Interviewer: What surface does this minibinder cover on the ribosome association toxin RatA, from Alphaproteobacteria?
Target: MPKSHQKKNLAYNAVDLFDIVIDIEKYSDFIPWCSKSKIISKKRNKIIADLVISYKFINETFRSYVDYDKKKLSIYINYTEGPLKSLITSWKFNKITNKKTEVIFDIEIKFKFWVFNNLLKKFFSQIEKKMINAFEKRAKEILSKNS
Starting binder: MEEALERLFEELAERARRHATSREEGREARRALAFFMFNFTLVSRIFGDDFDDDDMRDIADSLDDDN

A model of the two together, with the target as the first chain:
Amino acid sequence: MPKSHQKKNLAYNAVDLFDIVIDIEKYSDFIPWCSKSKIISKKRNKIIADLVISYKFINETFRSYVDYDKKKLSIYINYTEGPLKSLITSWKFNKITNKKTEVIFDIEIKFKFWVFNNLLKKFFSQIEKKMINAFEKRAKEILSKNS
Amino acid sequence: MEEALERLFEELAERARRHATSREEGREARRALAFFMFNFTLVSRIFGDDFDDDDMRDIADSLDDDN
């Protein structure tokens, strides 16, 4: 099953980062392939939103079911259609200081058709490895400059 | 980065078309790719990470290892 777990410390306030991710109506402003992002329902800690992803021959609409916790600064988003497949993301923002946050992102993609799962699993794994290596390289550069 | 991402997504879309054996499987592949494109771009924008052309080529080449 394709899935990725990403963790990174960012030099930003945890609430500010949470607010960027939860502001779904702004996604079409900064994600080039997102042509529409519209809130359908917003009620306490639950949001239903529609996202349209358009790029060349791709034109897909996702209804997202968002469950968030403003106290814990966590966001869980389910795009699942039908009982046998799952398209899920989650975010968590752990405060380190007022200007430094550990951001945790998880994504899981489950398909009806297993053949495509294997292809995307390989692809997703390679991206995850690359992001982890970029973190290690960046930390080494900072430490060598300060020494 | 946007140009390198576009090349990667076009390559993945073609591979998805070649692997799909039915119209339903093709629709599922397009939805999966769109979902991935959206979330990868969102994460990259939040994390501030850039991938260069070599990184994207390495990812695309790893998909050619299926025999």

Designer: A largely hydrophobic, aromatic-rich surface of strands, helices and loops. The binder's second helix lies across it, flanked by the first and third. All structures and binding effects here are computed predictions, not measurements.

Interviewer: Taking the best design so far as the template, what does D66Y do?

Designer: It performs about the same in silico. Asp66, in the binder's third helix, forms a salt bridge with target Lys122, while tyrosine finds no lasting partner. That bridge seems dispensable here, and the template stays.

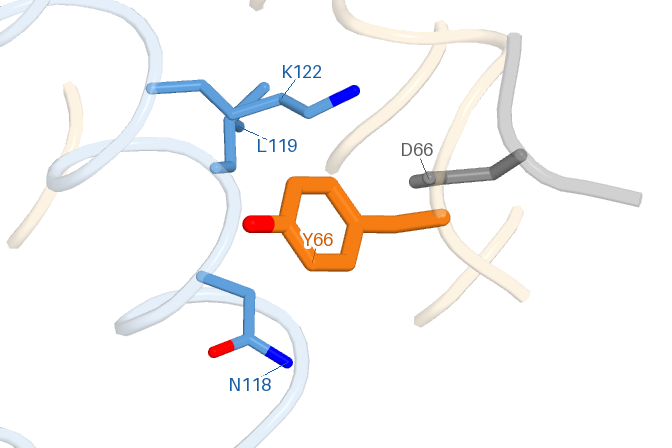
D66Y near target Asn118, Leu119 and Lys122, with the old side chain gray, the new one orange and target residues blue. These views use one predicted model apiece and draw its polar contacts as dashes; the text counts only contacts that most of the models share.

Interviewer: And R45I/D49S?

Designer: This mutant outperforms the template in silico and replaces it. Binder Ile45 keeps arginine's contact with target Phe30, and a hydrocarbon side chain may suit that ring better. Loop position 49 gives up its salt bridge to target Lys8, with serine just grazing Met131. Either mutation could be responsible.

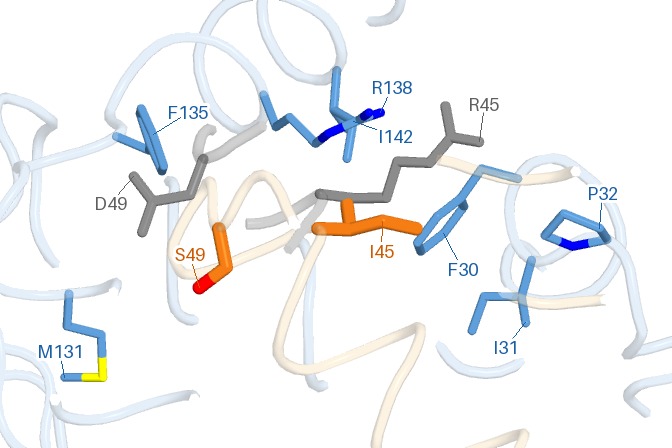
R45I/D49S with target Phe30, Ile31, Pro32 and Met131.

Interviewer: What about A32L/S62Q/N67T?

Designer: It is expected to be a weaker binder. In the second helix, Leu32 adds target Ile109 and Leu120 to alanine's partners, Phe111 and Phe116. Binder Gln62 loosens serine's contact with target Lys122, and Thr67 loses a faint touch on Asn118. Binder Leu33 also leaves target Phe116, so crowding is one possibility.

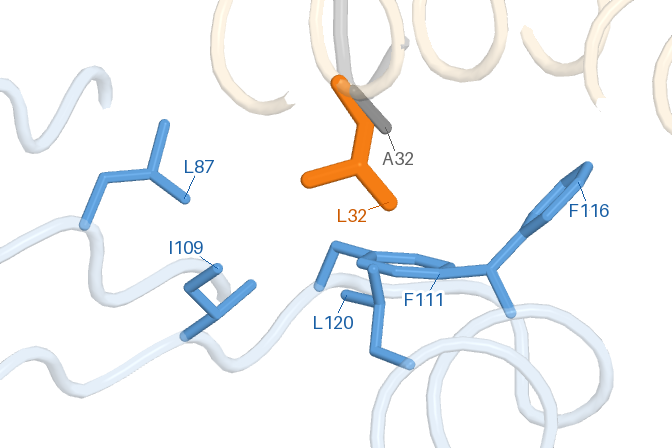
A32L among target Ile109, Phe111, Phe116 and Leu120.

Interviewer: How does H19R/L33V/F38W fare?

Designer: It underperforms in silico. Binder position 19 moves from target Phe113 and Val115 to Leu119, and the shorter Val33 keeps Ile58 but loses Phe116. Binder Trp38 gains target Phe62 and Tyr79 while losing Ile31. The mutations' separate costs are unknown.

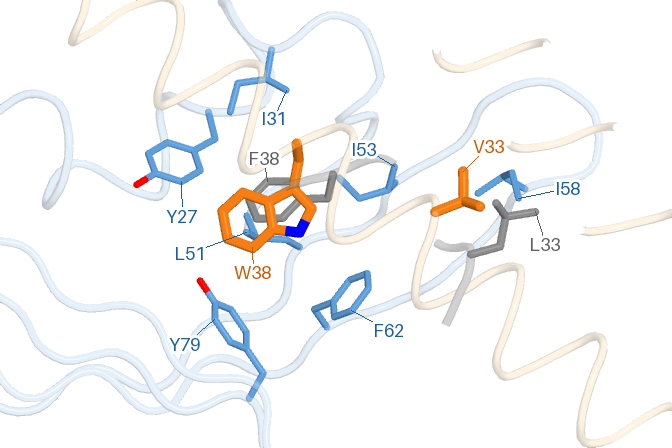
F38W/L33V with target Tyr27, Ile31, Ile58, Phe62 and Tyr79.

Interviewer: And R30F/F47K/I59N?

Designer: A much weaker binder is expected, with no reliable placement on the target. In the template, binder Arg30 pairs with target Glu60, Phe47 rests against Val103 and Met131, and Ile59 against Phe123. Removing a salt bridge while making hydrophobic sites polar plausibly undoes the fit.

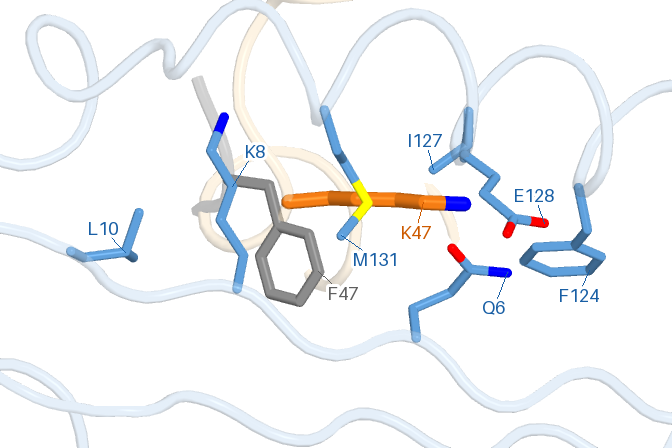
F47K laid onto the template's pose, near target Lys8, Leu10, Ile127 and Met131.

Interviewer: What happens with E10D/A16L/S49V?

Designer: It is expected to be a stronger binder and becomes the template. In the first helix, Asp10 keeps the salt bridge to target Lys56 and adds a hydrogen bond to Tyr55. Binder Leu16 reaches target Leu119 as well as Phe116, while Val49 only brushes Lys8, Met131 and Ala134. Better polar pairing and fuller hydrophobic packing could both contribute.

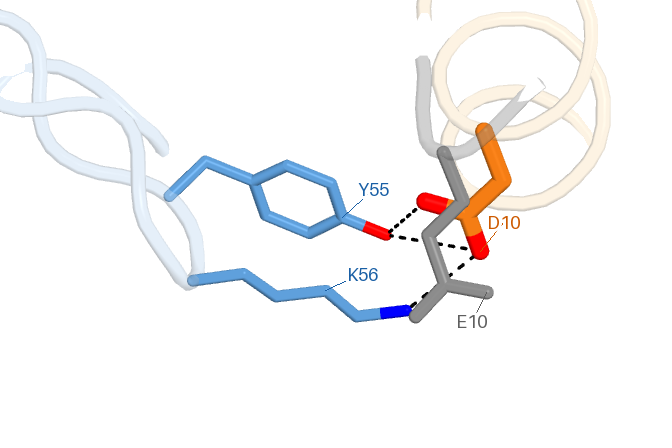
E10D beside target Tyr55 and Lys56.

Interviewer: And H19K?

Designer: In silico it outperforms the template by a wide margin, and it is carried forward. Near the end of the binder's first helix, histidine contacts target Val115 and Phe116, whereas lysine lies against Trp114. Binder Leu16 and Ala20 also gain that tryptophan, and Glu25 makes a backbone hydrogen bond with it. Lysine's flexible hydrocarbon stem suits an indole face, and the gain may come from this whole cluster.

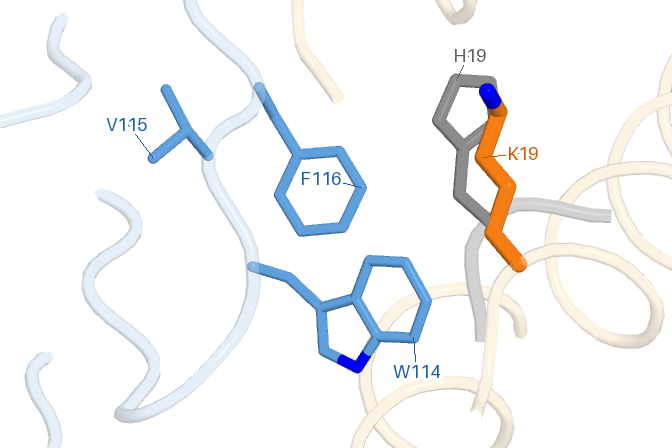
H19K with target Trp114, Val115 and Phe116.

Interviewer: What does E2A/V43P do?

Designer: It underperforms badly in silico. Binder Ala2 retains little of glutamate's contact with target Pro32 and Trp33. Binder Pro43 keeps target Trp91 and Phe105 but loses valine's Phe123 and Phe124. Proline lacks a backbone NH and may distort the second helix. Packing around target Trp114 is lost too.

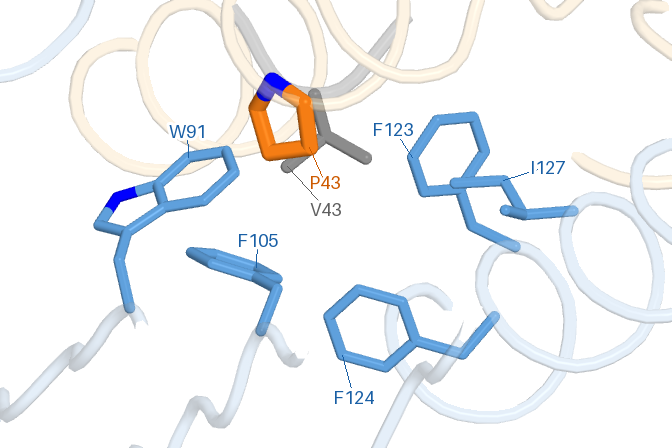
V43P among target Trp91, Phe105, Phe123 and Phe124.

Interviewer: And E24D/R31A/V43A?

Designer: This mutant is expected to bind far more weakly, and its pose shifts. Binder Asp24 loses the salt bridge to target Lys112, and Ala31 forfeits arginine's bridges to Glu60 and Glu81. Binder Ala43 keeps only Phe105 of valine's aromatic partners. The shorter side chains apparently cannot span these gaps.

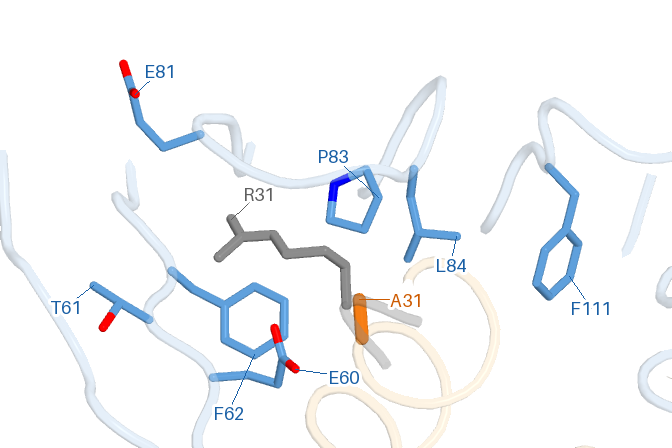
R31A with target Glu60, Phe62, Glu81, Pro83 and Leu84.

Interviewer: How about L5I/N39Y/F40G?

Designer: In silico it heavily underperforms. Binder Ile5 still meets target Trp33, and Tyr39 adds Tyr79 and Thr89 to asparagine's Ile107. But binder Gly40 abandons phenylalanine's contacts with target Leu119, Leu120 and Phe123. Glycine leaves a gap and tends to loosen helices, making it a likely, though unisolated, cause.

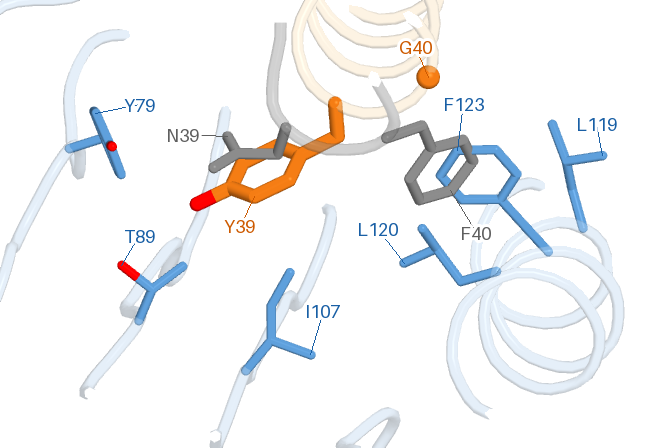
N39Y/F40G with target Tyr79, Thr89, Ile107, Leu119, Leu120 and Phe123.

Interviewer: And T41V?

Designer: It is expected to be a much weaker binder. Binder Thr41 touches target Ile31 and Trp33, hydrogen bonding to the latter. Valine is similar in shape but has no hydroxyl, and it contacts Ile31 and Pro32 instead. This single mutation suggests that the hydrogen bond matters greatly, even in hydrophobic surroundings.

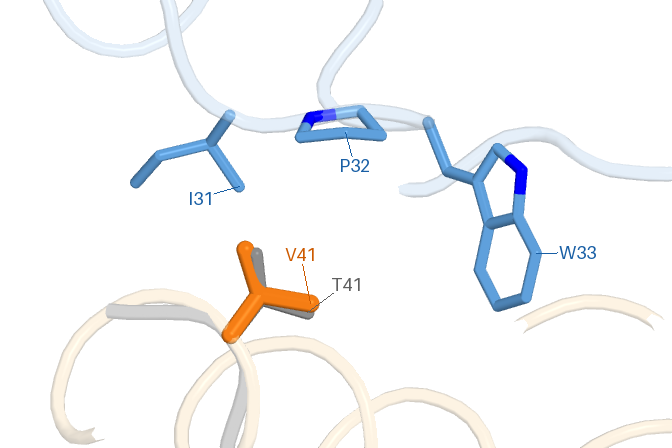
T41V beside target Ile31, Pro32 and Trp33.

Interviewer: What about F9H/E24Q/L42A?

Designer: It underperforms severely in silico, and no dependable pose emerges. In the template, binder Phe9 lies on target Trp33, Glu24 pairs with Lys112, and Leu42 nestles among Phe30, Ile31 and Trp91. A more polar ring, a lost charge and a shortened side chain could each erode the interface.

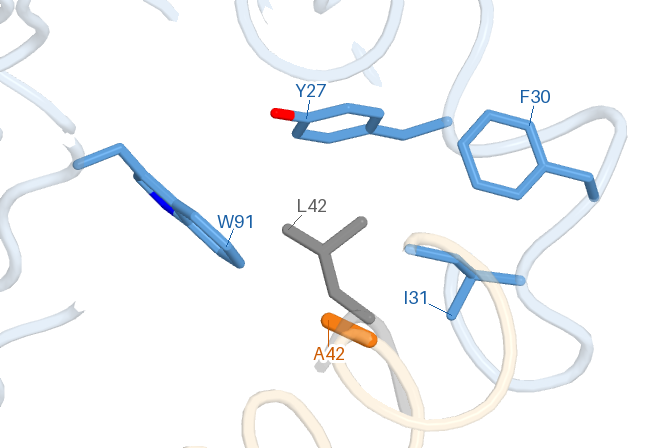
L42A laid onto the template's pose, near target Tyr27, Phe30, Ile31 and Trp91.

Interviewer: And F35M/F38I?

Designer: Expect a far weaker binder. Binder Met35 keeps target Phe62, Tyr79 and Leu87 but loses Ile107 and Ile109. Binder Ile38 trades target Leu51 for Cys34, and several contacts with Trp114 disappear. Both replacements are hydrophobic, so the shape of the phenyl rings probably counts.

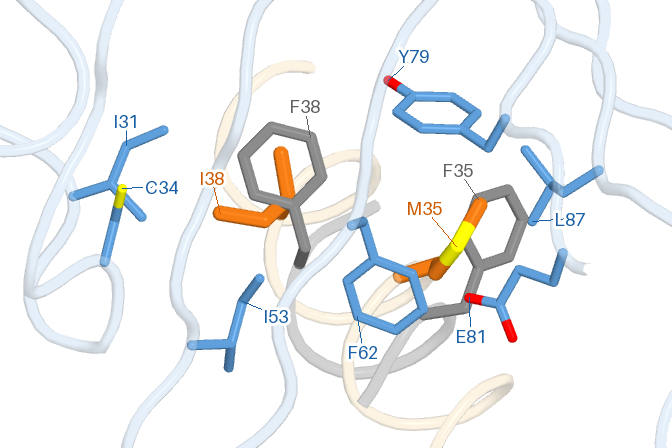
F35M/F38I with target Ile31, Cys34, Ile53, Phe62, Tyr79 and Leu87.

Interviewer: What does F40M do?

Designer: It is level with the template in silico and is not adopted. Binder Met40 keeps target Leu120 and Phe123, exchanging Leu119 for Phe124. This site seems to accept hydrophobic bulk without a ring.

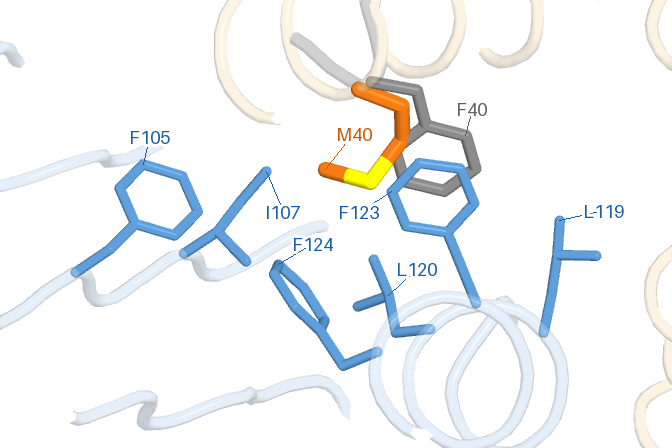
F40M among target Leu119, Leu120, Phe123 and Phe124.

Interviewer: And N39D?

Designer: The mutant underperforms in silico. Both side chains touch target Ile107, so local contacts do not explain it. Placing a charge against a hydrophobic strand may be costly, and binder Leu16, Ala20 and Glu25 also lose target Trp114.

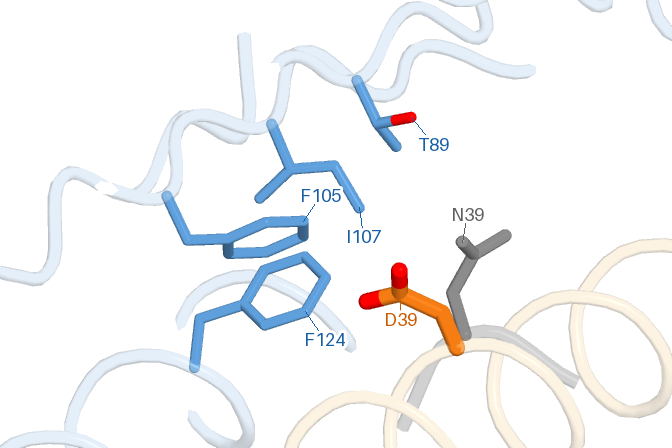
N39D near target Thr89, Phe105, Ile107 and Phe124.

Interviewer: How does R31A/F35L/F38D fare?

Designer: It is expected to be a far weaker binder, and its position on the target is uncertain. Binder Arg31's salt bridges cannot survive, and Phe35 loses its ring. Aspartate brings a charge where binder Phe38 meets target Tyr27, Ile31, Leu51 and Ile53, probably a poor match.

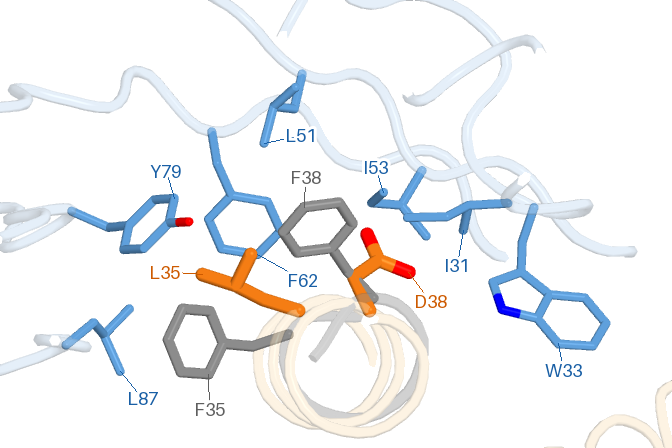
F35L/F38D laid onto the template's pose, near target Ile31, Leu51, Ile53, Phe62 and Tyr79.

Interviewer: And F51M/D66Y?

Designer: It greatly underperforms in silico. In the binder's loop, Met51 keeps target Lys130 but loses Phe123, Gln126 and Ile127. Binder Asp66 in this template hydrogen bonds to the target backbone from Asn117 to Leu119, whereas tyrosine merely touches Lys122. D66Y is neutral in the starting design, so either Asp66 matters more in this setting or F51M carries the cost. Packing on target Trp114 also suffers.

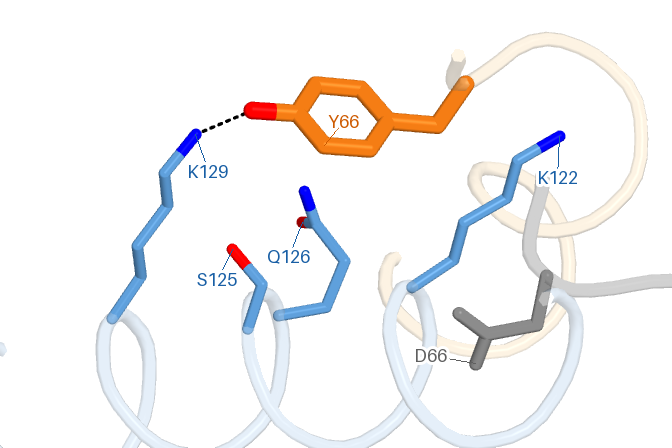
D66Y with the old binder laid onto the new pose, near target Lys122, Ser125, Gln126 and Lys129.

Interviewer: What about R31N/I59M/S62Q?

Designer: A much weaker binder is expected. Binder Asn31 hydrogen bonds to target Glu60 but cannot replace arginine's salt bridges. In the third helix, Met59 loses isoleucine's hold on target Lys122 and Phe123, and Gln62 swaps serine's hydrogen bond to the Asn118 backbone for one to Gln126. Contacts with target Trp114 drop away too, so the cause may be shared.

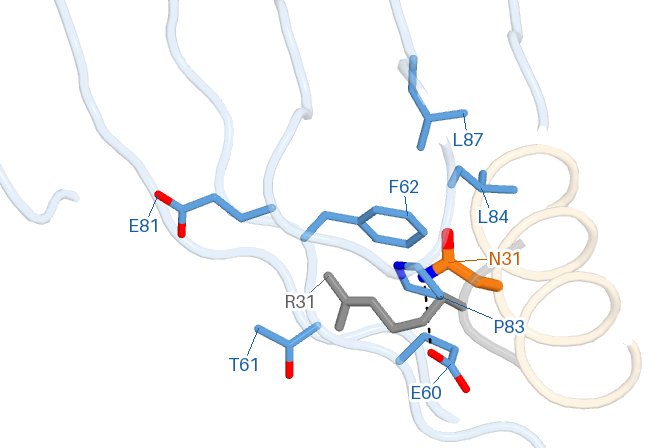
R31N with target Glu60, Phe62, Glu81, Pro83 and Leu84.

Interviewer: Which design comes out best overall?

Designer: The H19K mutant, which carries E10D/A16L/H19K/R45I/D49V relative to the start. It is expected to be a much stronger binder than the starting design, and its interface is predicted with confidence.
Final binder: MEEALERLFDELAERLRRKATSREEGREARRALAFFMFNFTLVSIIFGVDFDDDDMRDIADSLDDDN

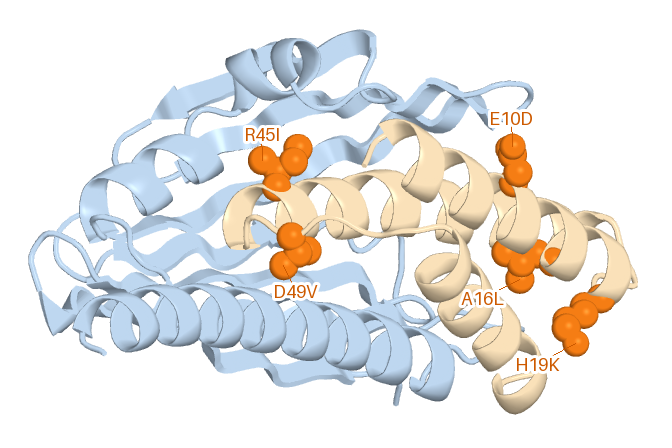
The final complex, with the target pale blue, the binder pale orange and side chains that differ from the start as orange spheres.

Interviewer: So what does this target want from a binder?

Designer: The predictions favor a second helix with a well-fitted hydrophobic face: binder Phe35 and Phe38 against the target's strands, Leu42 and Val43 beside its Trp91, and phenylalanine or methionine at 40. Binder Phe47, Phe51 and Ile59 extend that surface. Much of this evidence comes from combined mutations, so individual contributions are uncertain.

The clearest single-mutation preferences are binder Lys19 against target Trp114, a hydroxyl at binder position 41 for target Trp33, and neutral asparagine over aspartate at 39. Around the edges, the favored design matches charges, pairing binder Arg31 with target Glu60 and Glu81, Asp10 with Lys56, and Glu24 with Lys112, while binder Asp66 bonds to the target backbone.

The predictions disfavor mutants that put charges on the hydrophobic face, introduce proline or glycine into the second helix, or shorten its anchoring side chains. They also argue for preserving the cluster around target Trp114, which many underperforming mutants disrupt even from a distance.